Biochemist: The target is 2-C-methyl-D-erythritol 4-phosphate cytidylyltransferase from Bifidobacterium, possibly just one domain of it.

Target sequence: MTINNQPVVCIDIDNTIADYTDALRMFIRQCGRDANDYPCPNPIAYDFSKTAGWPFTGDLKSFLWWHKRAVGDGLYYNEQPYEGAVEAIQTLHETGWRIIISTSRKDDTRGTTARWLKANNIPYDGLHFGDKTDIRFNVLIDDKPDVLETVFNTYDALILHPNHEYCKDIKGTVAFDSWSEVPFILNEEEEYV

Starting minibinder: MKREDKERRAKFKEVLRKVLKRFRAYLEERGVSPEETREQMRELARELLRMSDKEKDELMKRF

Backbone model:
């Protein structure tokens, strides 16, 4: 699967590099939804509307409306990388990995996405919008269960995911609690660990 | 790769992560400097990665 002997890692953005859930929660607070009425807990399913305690619980259309408003208000500018994520990706790039950032965001957010990556000093060799099966890679880092399952069934790739409730028990994958673990899992070079 | 081989590879990587995470926590609790901690973790990782397939399988059975 390696092209020209350089290993390729494909890395998702939302709830993988950066904390989309917290950014959405903060937007909801800014819109006046009190934490006592809407605690907005971490999601138990990838479909956020299936998690109790959010203003959109039980209503996928309501979630999409909130998502659209949040993005329109700058969610993708304001989203914060998880602790250690930027440093881990920089380490992978410096130690020989080709970095493909791949996202299910709509393509019209490409400019915003590229600016966010640059502002956070996240190196990459490619930025892909669309189906991840359109690209080739040796490693996938993603949080979306159906993507993890599809890649497991159709690729030889090693699959990592953050330890979110909705993806923590996916067979054949490697969960991580901290991004600091990731370069170690991917690299066998002694210098980094 | 066969499905079983991919599952085995992922399992070993998960076990490696867990062992090293526990070891790091142990060293940090003893007040070992970050630099010395990194060196000792490198040494343990090297040992685990160099294990035979049989030794790796025995380790994985514990998890």
């Amino acid at each position: 699967m390696t092209i020209n002997n350089q290993p390729v890692v494909c890395i998702d953005i939302d709830n993988t590099i950066a904390d989309y859930t917290d950014a959405l929660r903060m937007f909801i607070r800014q819109c006046g939804r009190d934490a006592n009425d809407y605690p907005c807990p971490n999601p138990i399913a990838y479909d956020f509307s299936k998690t109790a305690g959010w203003p959109f619980t039980g209503d996928l259309k309501s979630f999409l409306w909130w998502h659209k408003r949040a993005v329109g208000d700058g969610l993708y500018y304001n989203e914060q990388p998880y602790e250690g994520a930027v440093e881990a990706i920089q380490t992978l790039h410096e130690t020989g990995w080709r970095i493909i950032i791949s996202t299910s965001r709509k393509d019209d957010t490409r400019g915003t996405t590229a600016r966010w990556l640059k502002a956070n000093n996240i190196p990459y060799d490619g930025l892909h919008f669309g189906d991840k099966t359109d690209i080739r890679f040796n490693v996938l880092i993603d949080d979306k269960p159906d993507v993890l399952e599809t890649v497991f069934n159709t690729y030889d790739a090693l699959i990592l995911h953050p330890n979110h409730e909705y993806c923590k028990d996916i067979k054949g994958t490697v969960a991580f609690d901290s991004w600091s673990e990731v370069p170690f899992i991917l690299n066998e070079e002694e210098e980094y660990v | 790769m066969k499905r079983e081989d991919k599952e085995r590879r992922a399992k070993f990587k998960e076990v490696l992560r867990k062992v090293l995470k526990r070891f790091r926590a142990y060293l940090e609790e003893r007040g070992v400097s970050p630099e010395e901690t990194r060196e000792q973790m490198r040494e343990l990782a090297r040992e685990l990665l160099r294990m035979s397939d049989k030794e790796k399988d025995e380790l994985m059975k514990r998890f």

Structural biologist: Every structure and every change in binding here comes from a computational prediction, not a measurement.

Biochemist: The binder's R46, in helix 2, packs against the target's E190 and forms a salt bridge with it. What's the predicted verdict on R46N?

Structural biologist: Unfavorable: weaker binding, and the mutant has no reliable pose. Asparagine is short and neutral, so it probably cannot replace the charge pairing. The starting sequence remains our working design.

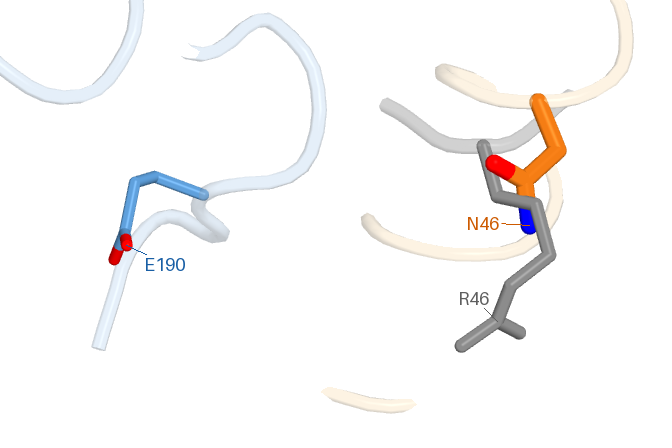
R46N beside the target's E190, with the old side chain gray, the new one orange and target residues blue. Here and below, any dashes link polar atoms that lie close in one sampled model; the text follows the consensus of the predictions, so the two can differ.

Biochemist: In binder helix 1, K6 hydrogen-bonds to the backbone of the target's F152 and Y155 and rests against F152 and D156. Is K6M predicted to be deleterious?

Structural biologist: Yes, deleterious, and its placement is uncertain. Methionine has similar reach but no amino group, which suggests that the hydrogen bonds matter.

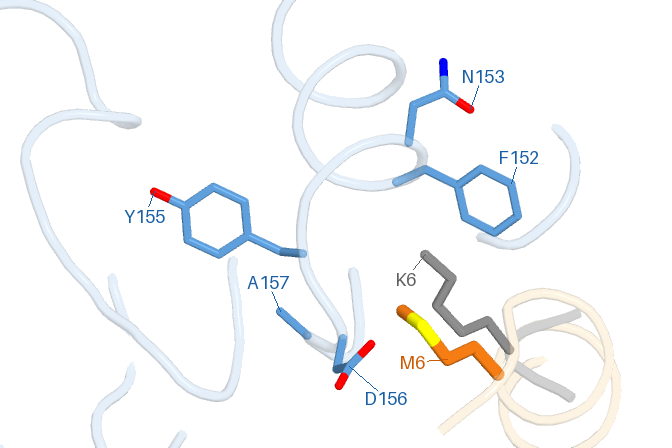
K6M overlaid on the earlier pose, near target residues F152, Y155 and D156.

Biochemist: Is K6Y, replacing that same hydrogen-bonding lysine, likely to be harmful?

Structural biologist: Yes, likely harmful, again without a trustworthy pose. Tyrosine can donate a hydrogen bond, but its rigid ring may be unable to put the hydroxyl where lysine's tip sits.

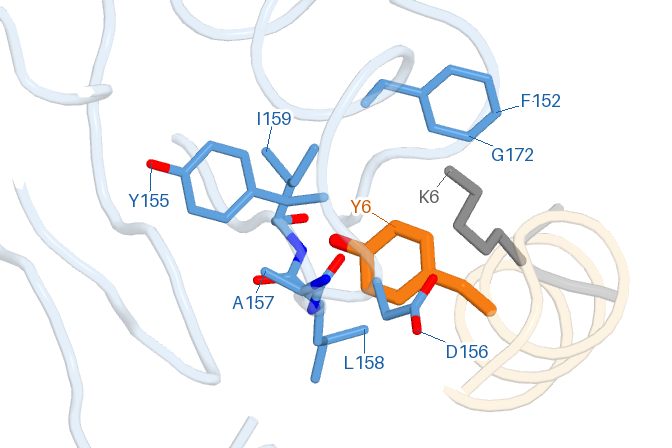
K6Y overlaid on the earlier pose, near target residues F152, Y155 and D156.

Biochemist: The binder's A10, a turn further along, lies against the target's G172 and T173. What's the computed verdict on A10Y?

Structural biologist: Unfavorable: weaker binding, with no dependable geometry. The helix approaches this target loop closely, and I suspect a ring has no room.

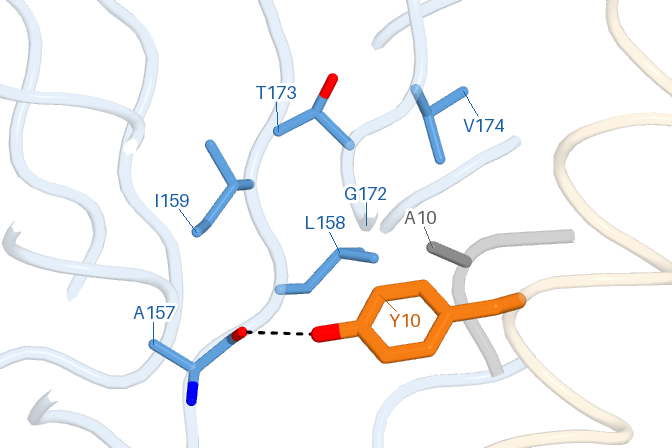
A10Y with target residues G172, T173 and V174.

Biochemist: Back to the binder's K6 and its bonds to the target backbone. Is K6E deleterious in the model?

Structural biologist: Yes, and the complex cannot be placed with confidence. Glutamate cannot donate to backbone carbonyls, and it would bring negative charge near the target's D156.

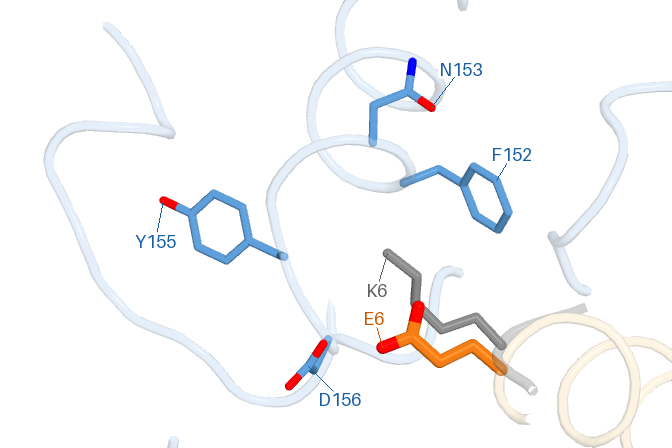
K6E overlaid on the earlier pose, near target residues F152, Y155 and D156.

Biochemist: Is A10N likely to be harmful, where the binder's alanine meets the target's G172 and T173?

Structural biologist: Yes, likely harmful, and this pose is unsettled too. Even asparagine may be too large, and burying an unpaired amide is costly. The working design is still the starting one.

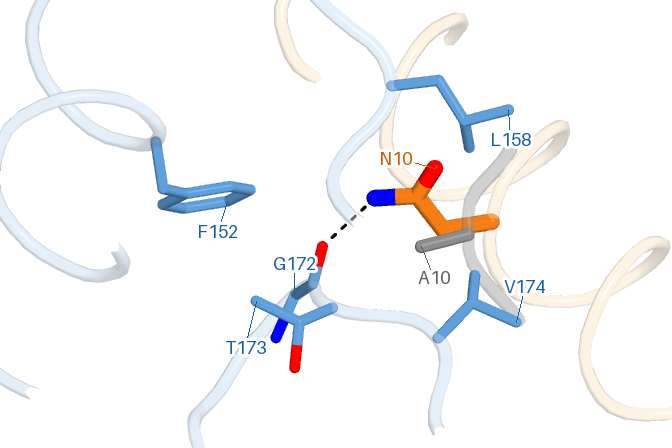
A10N with target residues G172, T173 and V174.

Biochemist: The binder's L49, in helix 2, leans on the target's E188. What's the predicted verdict on L49K?

Structural biologist: Favorable: stronger binding, so L49K enters the working design. The lysine still rests on E188, while binder L16 loses touch with target F184, and binder R42 and R46 stop packing on target E190. Those contacts don't explain the gain, though a positive charge plausibly suits this acidic stretch.

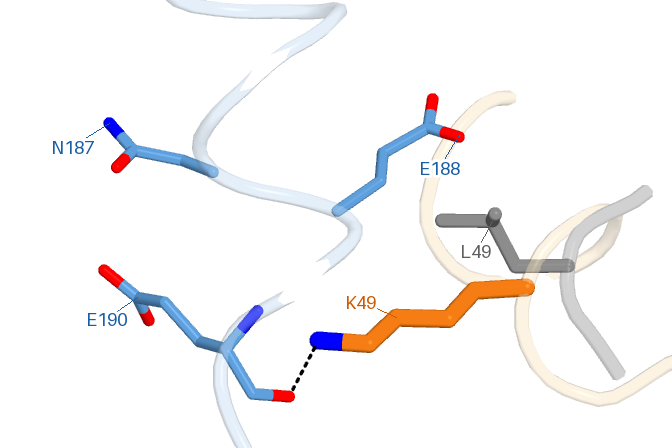
L49K with target residues N187, E188 and E190.

Biochemist: The binder's K13, in helix 1, now lies across the target's L158, V174 and I185, hydrogen-bonds to the I185 backbone and pairs with E189. Is K13Y predicted to be deleterious?

Structural biologist: No; it is highly advantageous, and we carry it forward. Tyrosine gives up the polar bonds but keeps those hydrophobic neighbors, which its ring probably covers better. The binder's E14 now touches target V174 and bonds to the A175 backbone. Binder K49 leaves target E188 and bonds to the I185 backbone, perhaps taking over the old lysine's role.

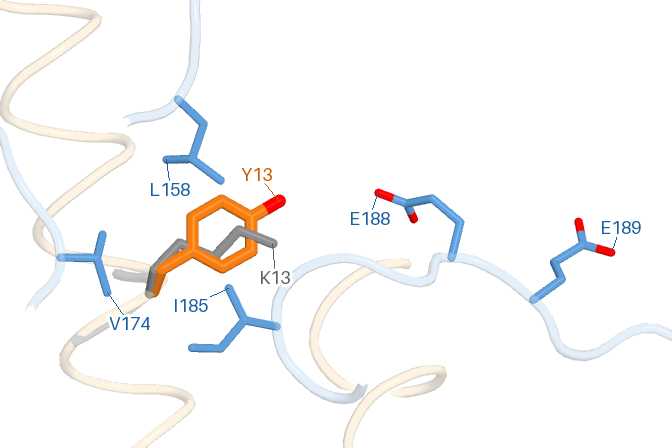
K13Y with target residues L158, V174, I185 and E189.

Biochemist: The binder's R17 forms salt bridges with the target's D177 and E181, bonds to the A175 backbone and packs on A175 and I185. Binder K49 bonds to the backbone of target F184, I185 and N187. Are R17H and K49F together likely to be harmful?

Structural biologist: Yes, likely very harmful. Histidine only touches and hydrogen-bonds to target E181, and phenylalanine lies against E188 and E189 without the backbone bonds. Binder E14 also loses its target contacts. Removing positive charges from an acidic surface is a plausible cause, but I can't divide the blame. Neither substitution is kept.

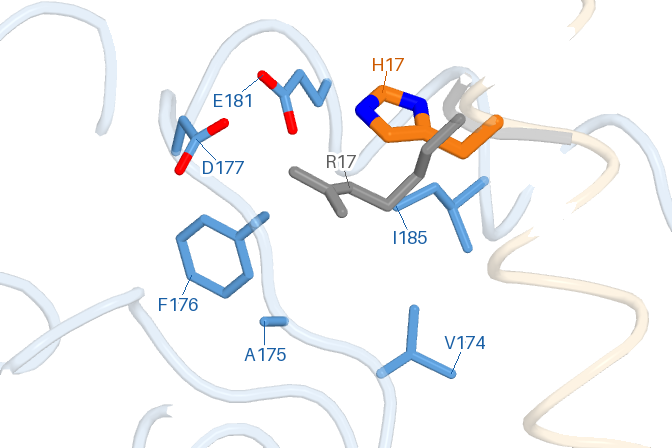
R17H with target residues A175, D177, E181 and I185.

Biochemist: The binder's R38, in helix 2, only grazes the target's F184. What's the computed verdict on R38F?

Structural biologist: Indifferent: no real change. The new ring does pack against F184, but an added contact need not bring a net gain. The working design keeps R38.

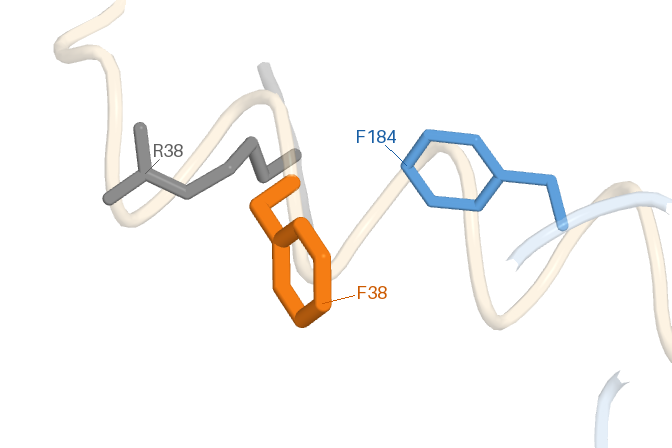
R38F beside the target's F184.

Biochemist: The binder's R9 bonds to the backbone of the target's D156 and A157 and lies against L158, while binder A10 sits on target G172 and T173. Is R9E with A10V deleterious in the model?

Structural biologist: Yes, severely, and no credible pose emerges. Glutamate cannot supply arginine's hydrogen bond donors, and branched valine may crowd the target loop. Either or both could be responsible.

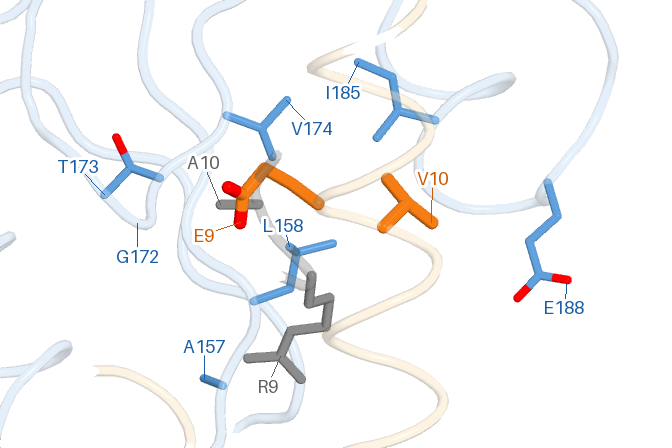
R9E and A10V with target residues A157, L158, G172 and T173.

Biochemist: The binder's R50 has a salt bridge to the target's E189. Is R50K likely to be harmful?

Structural biologist: No, likely neutral. Lysine keeps the charge but makes no lasting contact with the target, so that bridge seems dispensable. The working design is unchanged.

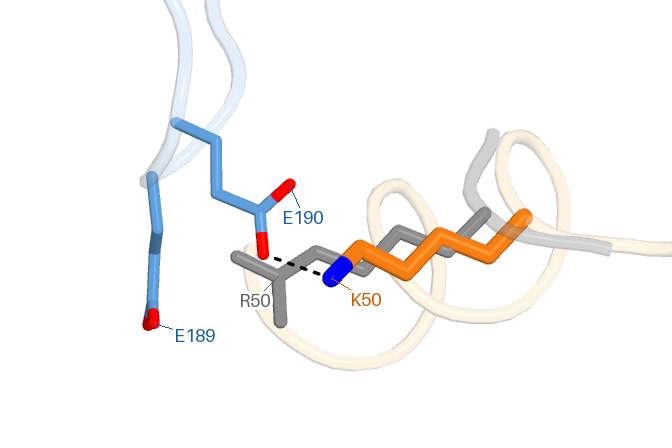
R50K with target residues E189 and E190.

Biochemist: The binder's L16 in helix 1 and R42 in helix 2 each just brush the target's F184. What's the predicted verdict on L16F with R42M?

Structural biologist: Favorable: stronger binding, and both join the working design. F16 packs on target F184 and I185, M42 on F184 and N187, and binder A45 now meets F184 too. Some contacts go, including the bridge from binder R50 to target E189. Better enclosure of the F184 ring by nonpolar side chains probably outweighs those losses, though the credit belongs to the pair.

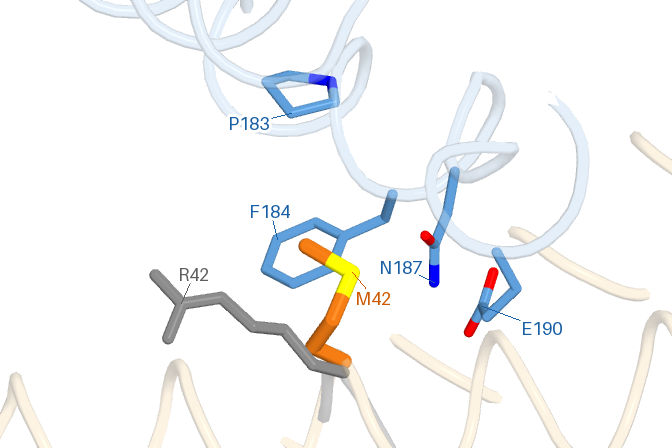
R42M with target residues P183, F184 and N187.

Biochemist: The binder's L20 and M41, one on each helix, also pack on the target's F184. Is L20Y with M41L predicted to be deleterious?

Structural biologist: Yes, deleterious, so both are dropped. The new side chains still touch F184, and tyrosine also reaches target E181. However, binder R38 and A45 lose F184, and binder M42 loses target N187. The changed shapes may disturb the fit around the ring.

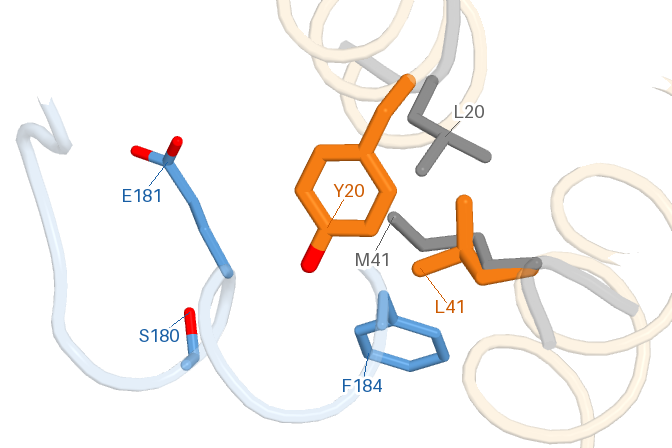
L20Y and M41L with target residues S180, E181 and F184.

Biochemist: The binder's Y13 covers the target's L158, V174 and I185, and binder R38 now rests on target F184. Is Y13S with R38Y likely to be harmful?

Structural biologist: Yes, likely very harmful. Serine reaches only V174. Y38 stays on F184, but binder A45 loses it, and a new hydrogen bond from binder R24 to target S180 fails to compensate. I suspect the uncovered hydrophobic patch, since a ring at binder position 38 was tolerated earlier, but this mutant doesn't separate the substitutions.

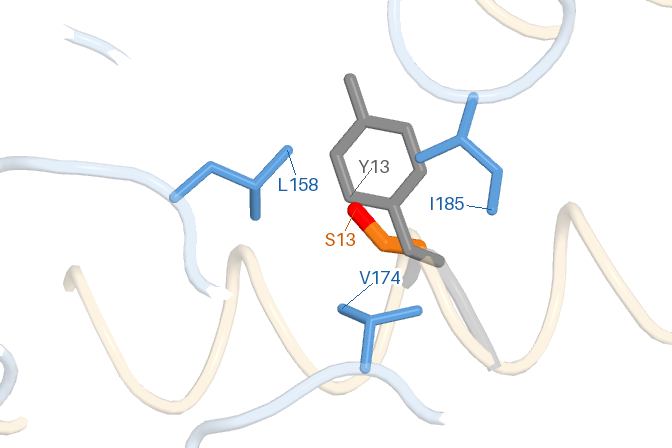
Y13S with target residues L158, V174 and I185.

Biochemist: What's the computed verdict on R9V alone, replacing the binder arginine that bonds to the backbone of target D156 and A157 and packs on L158?

Structural biologist: Strongly unfavorable: much weaker binding. Valine loses those bonds and scarcely reaches L158, and binder M1 stops packing on target D156. The position seems to need both length and hydrogen bond donors, so R9 stays.

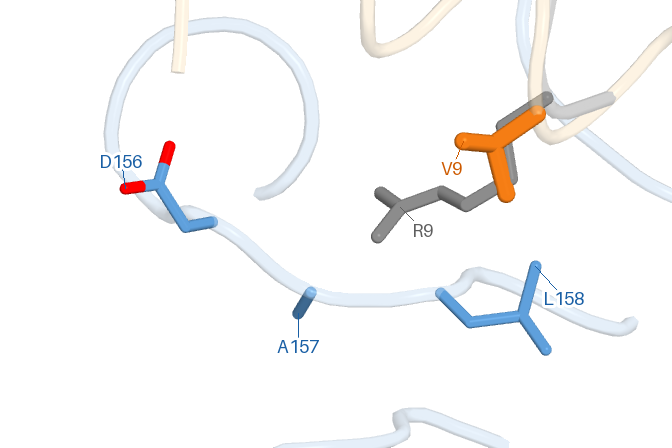
R9V with target residues D156, A157 and L158.

Biochemist: The binder's K6 still bonds to the backbone of target F152 and Y155 and packs on F152. Is K6L deleterious in the model?

Structural biologist: Yes, severely. Leucine keeps the F152 packing but loses the hydrogen bonds, and binder R9 loses its bond to the target's D156 backbone. As with methionine, tyrosine and glutamate, the likely problem is the missing amino group on a flexible arm.

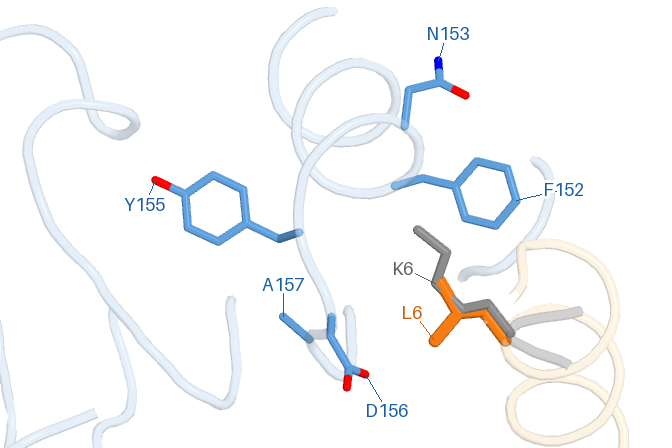
K6L with target residues F152, Y155 and D156.

Biochemist: Which design comes out best overall?

Structural biologist: The working design with L49K, K13Y, L16F and R42M. It is predicted to bind far better than the start, with a confidently modelled interface.

Final sequence: MKREDKERRAKFYEVFRKVLKRFRAYLEERGVSPEETREQMMELARELKRMSDKEKDELMKRF

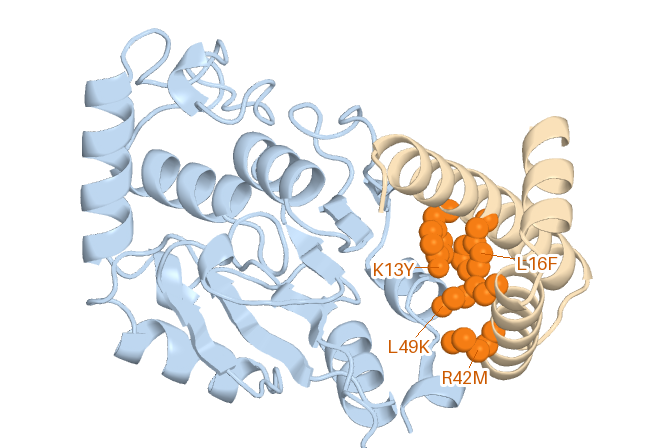
The final complex, with the target pale blue, the binder pale orange and the side chains that differ from the start as orange spheres.

Biochemist: What does this target want from a binder?

Structural biologist: Along binder helix 1, the predictions favor long, positive hydrogen bond donors, K6 and R9, facing the target backbone around F152 to A157. They favor a small residue at binder position 10, against target G172 and T173, and a large aromatic one at 13, over target L158, V174 and I185.

Around the target's F184, they favor nonpolar packing from both helices: the binder's F16, L20, M41, M42 and A45. The acidic surroundings appear to suit positive side chains, with binder R17 and K21 pairing with target D177 and E181, binder R46 with target E189, and binder K49 bonding to the backbone of target I185 and N187. Of these, K21 is untested and R17 is changed only in a pair.

Binder positions 38 and 50 tolerate the single substitutions tried. The predictions argue against removing the donors at 6 and 9, enlarging 10, or trading positive charges for neutral side chains beside the target's acidic patches. Less certainly, they disfavor shrinking 13 or reshaping 20 and 41 together.